Student: The target is a putative helix-turn-helix domain from a bacterial transposase: MTKIRKAYRFQLKTNEEIESRLVRICGSARFVWNKCLAMNLDRLEKKQPIIWYNELAFWLTLWKRSVEYGFLKECPSQVLQQKLMDLDRAFRDGFDRNQPL

The starting binder is a nanobody, numbered sequentially along its chain: DVQLVESGGGLVQPGGSLRLSCAYSGSTSGIALVDWYRQAPGKERELVAGIIFVGKGEADSTNYADSVKGRFTISRDSAKNTVYLQMNSLKPEDTAVYYCNAFSRLNGIESDYWGQGTQVTVSS

Backbone model:
């Protein structure tokens, strides 16, 4: 069952504070995607099992608690969780296309 | 439950060194992260250093606040169930109560455990 959610595109009336916050949210989402992608690509190269959503979410929790990645606490959790779900789906779709059996 | 006991605090002159220990015991198999925090009088508690327990055969992941990078080193000895904070080149601004925190996930339940703290005083 496929449900397509169309996000209404709207022009936020920006001021410097709102625009800055949106940029940080987008940057955090990209960071989480890239970090989890790199982690799983490294595991594929080493022939180790892929880390799926539940374990990726735990890594996100650990990163949020670190000095280095604590900035992720400023991003709404649902945004970051959705990125992890998107990455999980991308890997599952990639396996389905590349696994003959 | 997890119990944490900090030790190794004390009075030291500027430029000196101390090693803090955080001994953990109890239901420790779920510990995924151990952090050192500090709190100076009248200030908020701040994260100083952390160590993520990665699985066997891999090195633990460490991270540091900018104010302590190059001077402090966090490490663990899993055989002794202890995390260390080696503090070198100490400065008066490092004066604080230092706390150990363990973040654990066991049977799907995430929990934080705190020690009682150990005083570090850097003074002439």
């Amino acid at each position: 069952m496929t449900k397509i959610r169309k996000a209404y595109r709207f022009q936020l009336k920006t001021n410097e504070e709102i625009e800055s916050r949106l940029v940080r949210i987008c940057g955090s989402a990209r960071f989480v995607w890239n970090k989890c992608l790199a982690m799983n690509l490294d595991r594929l190269e080493k022939k180790q099992p892929i880390i799926w959503y539940n374990e990726l979410a735990f890594w996100l929790t650990l990163w949020k608690r670190s000095v280095e990645y604590g900035f992720l606490k400023e991003c709404p959790s649902q945004v970051l969780q959705q990125k992890l779900m998107d990455l999980d789906r991308a890997f599952r779709d990639g396996f389905d296309r590349n696994q003959p059996l | 439950d997890v119990q944490l006991v900090e030790s190794g605090g004390g009075l030291v002159q500027p430029g000196g060194s101390l090693r803090l220990s955080c001994a953990y015991s109890g239901s420790t198999s779920g510990i995924a992260l151990v952090d050192w925090y500090r709190q100076a009088p009248g200030k908020e508690r701040e994260l100083v250093a952390g160590i993520i327990f990665v699985g066997k055969g891999e090195a633990d992941s460490t991270n540091y606040a900018d104010s302590v990078k190059g001077r402090f080193t966090i490490s663990r000895d899993s055989a002794k169930n202890t995390v260390y904070l080696q503090m070198n080149s100490l400065k008066p601004e490092d004066t604080a109560v230092y706390y150990c925190n363990a973040f654990s996930r066991l049977n799907g339940i995430e929990s934080d455990y705190w020690g009682q703290g150990t005083q570090v005083t850097v003074s002439s």

How does it sit?

Tutor: All structures and binding effects here are computed, not measured. The binder's CDR loops cover a helical face bearing the target's Phe58, Trp59, Thr61, Leu62 and Arg65. In CDR3, Phe103 lies across all of these but Trp59, while Arg105 and Asp112 form salt bridges with target Glu55 and Arg65, respectively. Framework residues Leu47 and Asn63 meet the target loop at Ser66 and Val67.

Student: Binder Ala32 in CDR1 rests on target Phe58 and Leu62, and Val54 in CDR2 on target Trp59. Would Ala32Gly+Val54Gly be expected to raise or lower binding?

Tutor: Raise it, most likely, making this the incumbent on which later mutations build. Both glycines only graze those partners. However, binder Ile52 gains target Trp63, binder Glu58 reaches target Trp59, and the binder's Lys56 backbone hydrogen-bonds to target Arg43. The salt bridge to Glu55 disappears. Smaller residues may let the loops settle differently, though neither mutation can be credited alone.

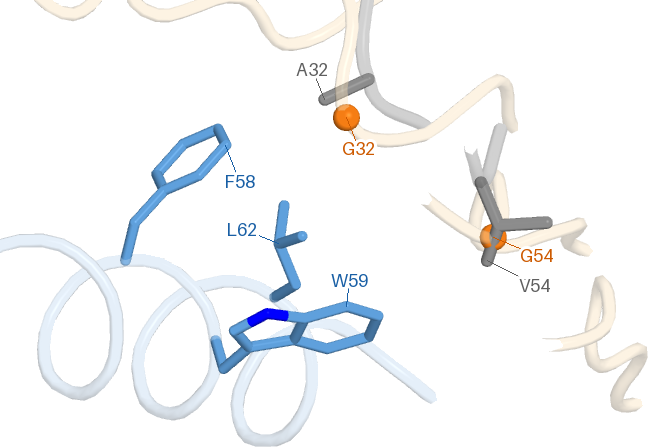
Ala32Gly+Val54Gly near target Phe58, Trp59 and Leu62, with old side chains gray, new ones orange and target residues blue. Dashes in these pictures mark polar contacts in a single prediction; the description keeps to bonds found in a majority of the models.

Student: Binder Phe103 covers that helical face, and Arg105 now lies against target Phe58 and hydrogen-bonds to the target's Asn54 backbone. How does predicted binding shift with Phe103Leu+Arg105Leu?

Tutor: Sharply downward, and no reliable pose emerges. Leucine offers neither a broad ring nor a side-chain hydrogen bond, and either loss could matter.

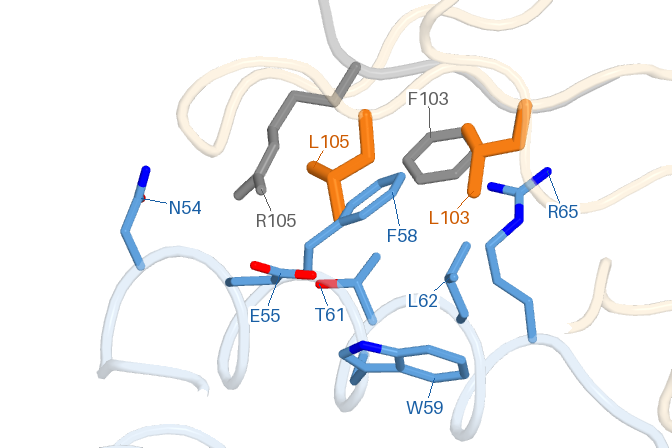
Phe103Leu+Arg105Leu laid onto the earlier pose, near target Asn54, Phe58, Leu62 and Arg65.

Student: Would Arg105Trp alone, replacing those same contacts, tighten or loosen the modelled grip?

Tutor: Loosen it greatly, leaving the binder's placement uncertain. Arginine can probably lie along the target's ring while reaching the backbone with its tip, which a rigid indole may be unable to copy.

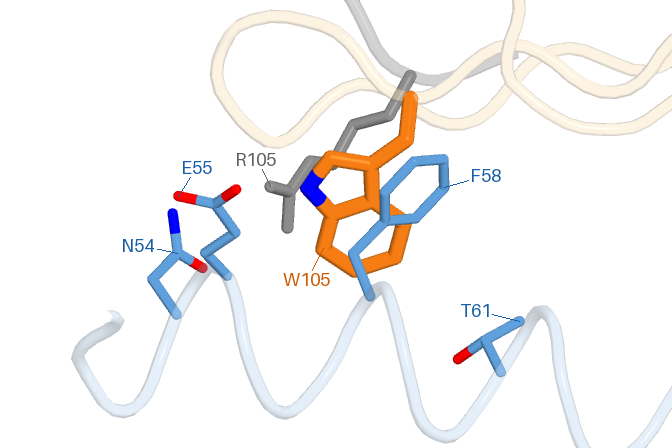
Arg105Trp laid onto the earlier pose, near target Asn54, Glu55, Phe58 and Thr61.

Student: Binder Leu33 sits against target Leu62 and Arg65, while Ser104 just brushes target Phe58. Suppose Leu33Val+Ser104Gly were introduced. What would happen?

Tutor: Predicted binding weakens severely, with no convincing pose. Glycine might make CDR3 too flexible, but the two effects cannot be separated.

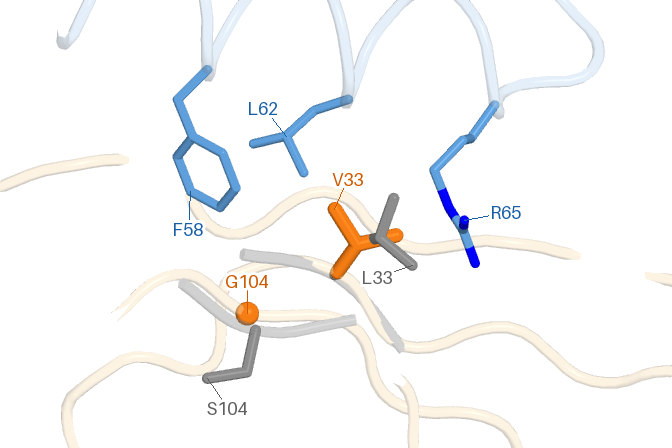
Leu33Val+Ser104Gly laid onto the earlier pose, near target Phe58, Leu62 and Arg65.

Student: Does Ser104Asp, at that lightly touching position, compromise recognition?

Tutor: Yes, badly in the prediction, which finds no dependable pose. So faint a contact does not explain this. The serine may help shape the loop between binder Phe103 and Arg105.

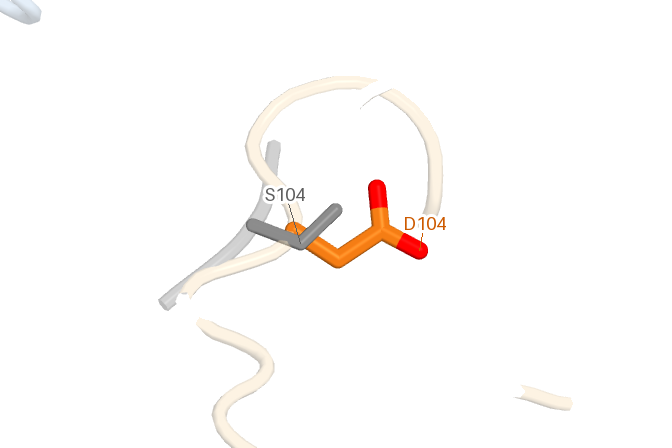
Ser104Asp laid onto the earlier pose, with no target residue close enough to draw.

Student: Binder Gly57 in CDR2 grazes target Gln48. Relative to the incumbent, should Gly57Ser raise or lower binding?

Tutor: Raise it, by the prediction, so it is carried forward. Serine hydrogen-bonds to Gln48, although the binder's Lys56 backbone loses target Arg43. There seems to be room here for a side chain that reaches the target's loop.

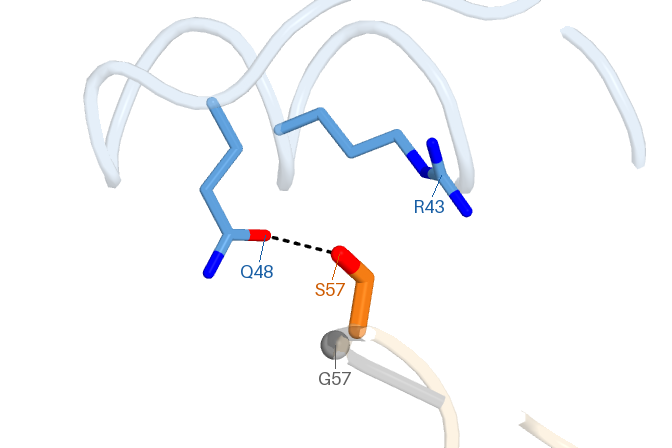
Gly57Ser near target Arg43 and Gln48.

Student: How does computed binding shift with Leu33Glu+Arg105Thr? That changes the leucine on target Leu62 and Arg65, and the arginine on target Asn54 and Phe58.

Tutor: Steeply downward, without a trustworthy pose. Threonine is probably too short to do the arginine's job, and a charge beside target Leu62 may add to the cost.

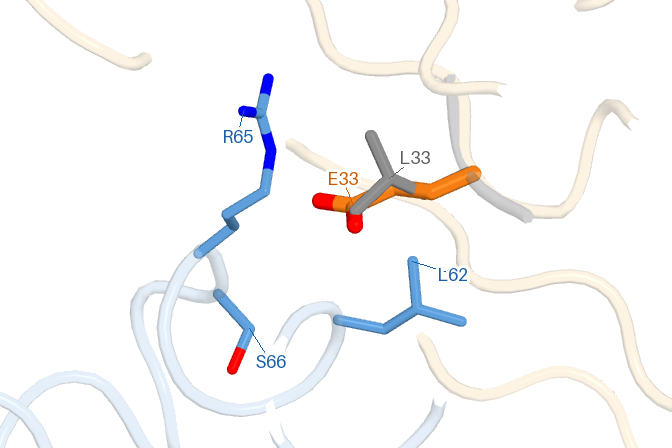
Leu33Glu laid onto the earlier pose, near target Leu62, Arg65 and Ser66.

Student: Binder Gly30 skims target Phe58, which Phe103 covers along with Thr61, Leu62 and Arg65. Would Gly30Ile+Phe103Ile tighten or loosen the grip?

Tutor: It is expected to loosen it considerably, and no clear pose remains. Branched isoleucine may be a poor substitute for a flat ring, or may crowd CDR1 at position 30.

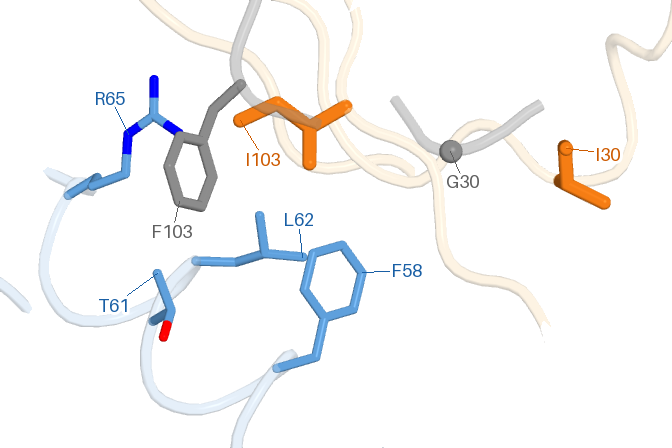
Gly30Ile+Phe103Ile near target Phe58, Thr61, Leu62 and Arg65.

Student: Binder Glu58 touches target Met39 and Trp59 and forms a salt bridge with target Arg43. Suppose Glu58Trp+Arg105Phe were introduced, also changing the arginine on target Asn54 and Phe58?

Tutor: Binding would probably weaken greatly, with the pose unresolved. Two charged contacts give way to rings, and the earlier result at 105 suggests that change could suffice.

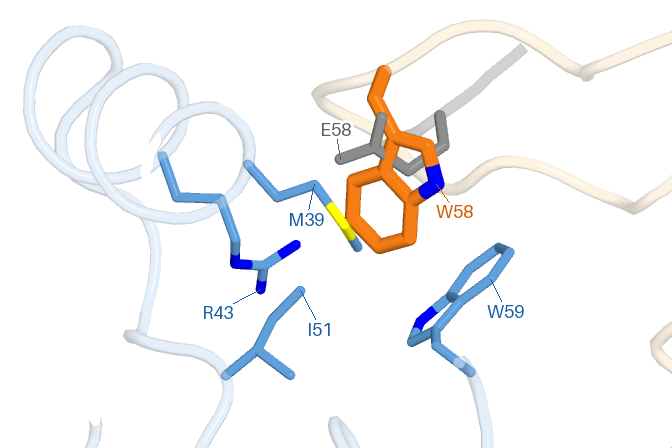
Glu58Trp near target Met39, Arg43, Ile51 and Trp59.

Student: Binder Lys56 has no lasting contact, and Ser57 hydrogen-bonds to target Gln48. Does Lys56Glu+Ser57Phe compromise recognition?

Tutor: No, predicted recognition improves, and this becomes the incumbent. Phe57 spreads over target Arg43, Gln48 and Pro49, and binder Glu58 now also nestles against Arg43. The ring's broad contact plausibly outweighs the lost hydrogen bond. Glu56 makes no lasting contact, though its charge could contribute.

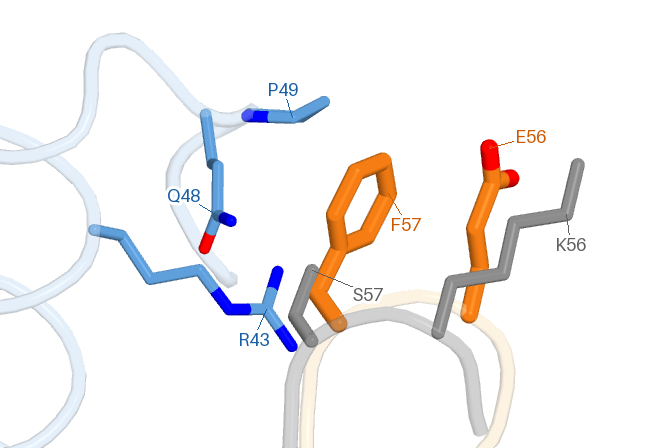
Lys56Glu+Ser57Phe near target Arg43, Gln48 and Pro49.

Student: Binder Gly54 grazes target Trp59, and Ser111 has no steady partner. Would Gly54Arg+Ser111Thr be expected to raise or lower binding?

Tutor: Lower it, most likely by a lot. Arg54 lies against Trp59, and Thr111 stays out of contact. But binder Ile52, Phe57 and Glu58 lose their packing on target Trp63, Arg43 and Met39, respectively, and Glu58 nears the like-charged target Asp42. The added bulk may displace CDR2.

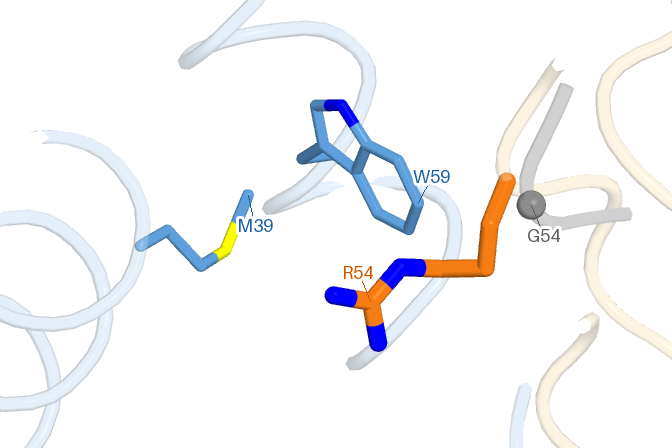
Gly54Arg near target Met39 and Trp59.

Student: Binder Glu58 contacts target Met39, Arg43 and Trp59, including that salt bridge. How does binding shift with Glu58Tyr?

Tutor: Downward, in the prediction. Tyrosine keeps all three partners, but offers Arg43 only a hydrogen bond, and binder Ile52 slips off Trp59. The negative charge appears to be worth more than a ring here.

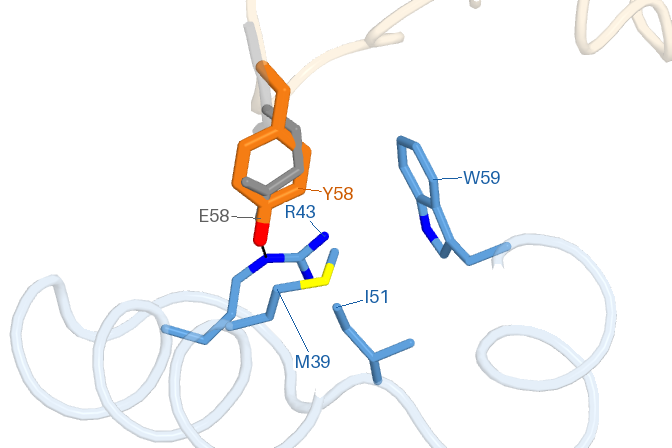
Glu58Tyr near target Met39, Arg43, Ile51 and Trp59.

Student: Binder Leu33 rests on target Leu62 and Arg65, and Glu110 now only brushes target Phe58 and Thr61. Would Leu33Thr+Glu110Thr tighten or loosen the grip?

Tutor: Neither, likely, so the incumbent stays. Thr33 keeps Leu62 and Thr110 settles against Phe58, while binder Ile52 loses target Trp63. Small gains and losses may cancel. Since threonine resembles valine in shape, this also hints that Ser104Gly was the trouble in that earlier round.

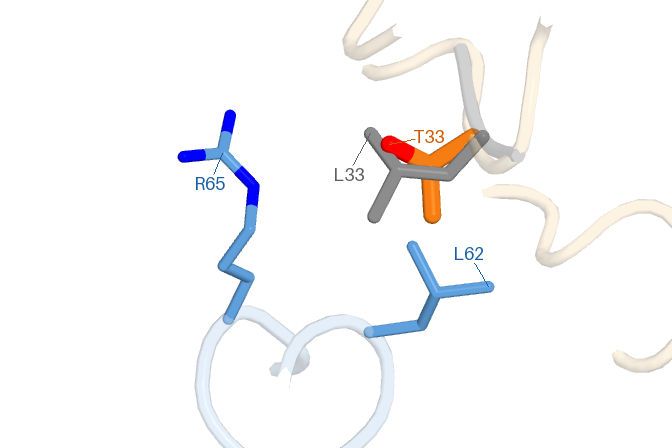
Leu33Thr near target Leu62 and Arg65.

Student: Binder Gly32 skims target Phe58 and Leu62, part of the patch under Phe103. Suppose Gly32Asp+Phe103Trp were introduced?

Tutor: Binding would probably weaken a great deal. Trp103 keeps the same partners and Asp32 presses on Phe58, but binder Ile52 loses target Trp63, and binder Arg105 loses its bond to target Asn54. Either a larger ring or a charge against this hydrophobic face could be unsettling the fit.

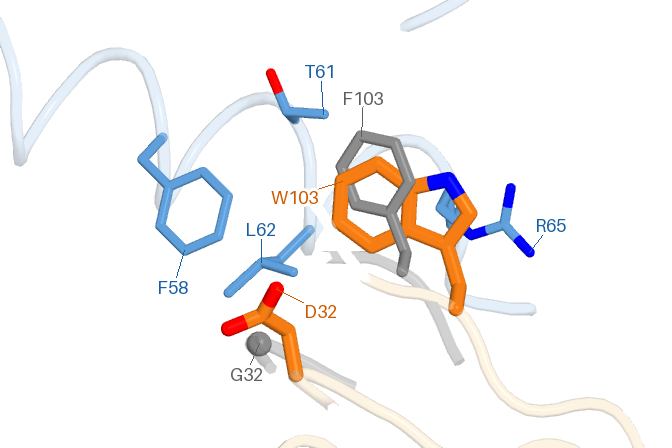
Gly32Asp+Phe103Trp near target Phe58, Thr61, Leu62 and Arg65.

Student: Binder Asp112 forms a salt bridge with target Arg65, which Leu33 touches along with target Leu62. Does Leu33Ser+Asp112Asn compromise recognition?

Tutor: No, predicted recognition is about the same, and the incumbent stands. Ser33 makes only glancing contact and Asn112 hydrogen-bonds to Arg65. Binder Asp35 picks up a salt bridge with that arginine, which may compensate.

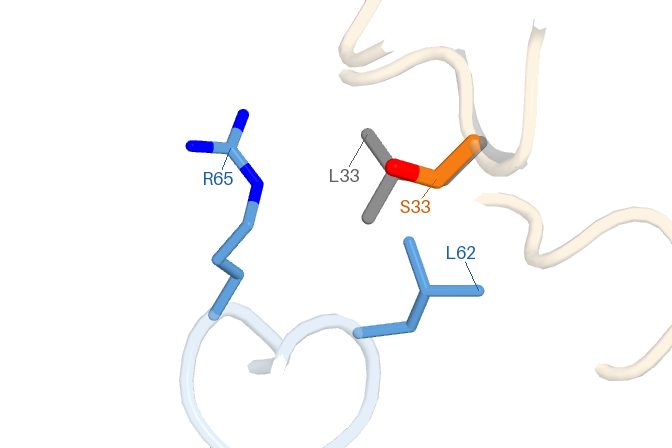
Leu33Ser near target Leu62 and Arg65.

Student: Binder Asn101 hydrogen-bonds to target Arg65. Would Asn101Trp be expected to raise or lower binding?

Tutor: Lower it, most likely, and sharply. Tryptophan lies against Arg65, but both the hydrogen bond and binder Asp112's salt bridge vanish. Binder Ile52 and Glu58 also lose their packing on target Trp63 and Arg43, respectively. The ring probably crowds a site suited to small polar partners.

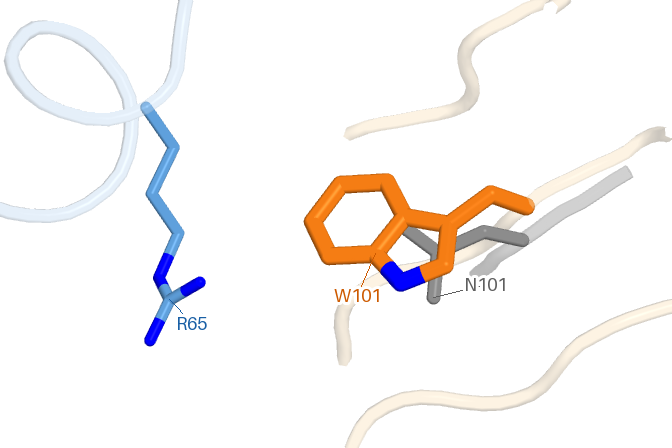
Asn101Trp near target Arg65.

Student: Binder Gly30 skims target Phe58. How does predicted binding shift with Gly30Ser?

Tutor: Hardly at all, so it is not kept. Serine makes no lasting contact, suggesting this position lies at the edge of the interface.

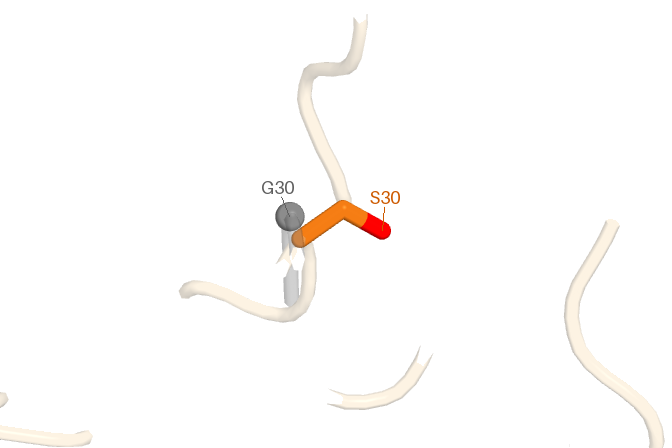
Gly30Ser, with no target residue close enough to draw.

Student: Which design comes out best overall?

Tutor: The one carrying Ala32Gly+Val54Gly+Lys56Glu+Gly57Phe relative to the start. Its modelled interface is confident, and it is predicted to bind far better than the starting design: DVQLVESGGGLVQPGGSLRLSCAYSGSTSGIGLVDWYRQAPGKERELVAGIIFGGEFEADSTNYADSVKGRFTISRDSAKNTVYLQMNSLKPEDTAVYYCNAFSRLNGIESDYWGQGTQVTVSS

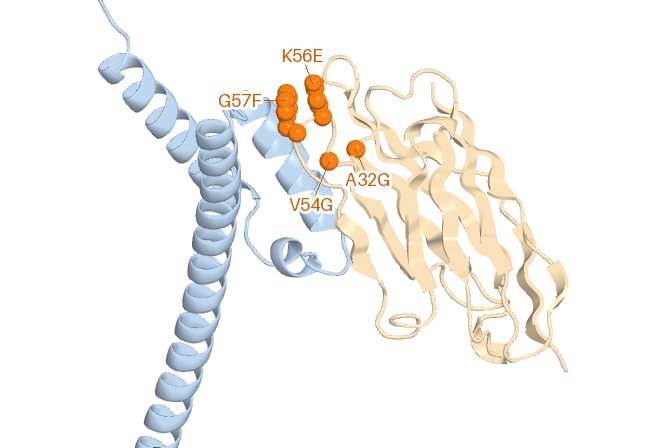
The final complex, with the target pale blue, the binder pale orange and side chains that differ from the start as orange spheres.

Student: What does this target want from a binder?

Tutor: The predictions favor Phe103 across the target's Phe58, Thr61, Leu62 and Arg65, with Ser104 beside it and Arg105 reaching the target's Asn54 backbone. Every variant altering these three fares far worse, although binder position 103 never changes alone. Target Arg65 suits compact polar partners, such as binder Asn101 and a nearby aspartate.

In CDR2, they favor hydrophobic Ile52 against target Trp59, Leu62 and Trp63, an aromatic ring at 57 over target Arg43, Gln48 and Pro49, and a negative charge at 58 for that arginine. Framework Leu47 and Asn63 hold the loop around target Val67, though their importance is untested.

Glycines at binder positions 32 and 54 are favored as a pair, while 30, 33 and 110 tolerate some small polar residues in the combinations tried. The predictions argue against bulk at binder positions 54 and 101, and against trading the charged side chains at 58 and 105 for rings.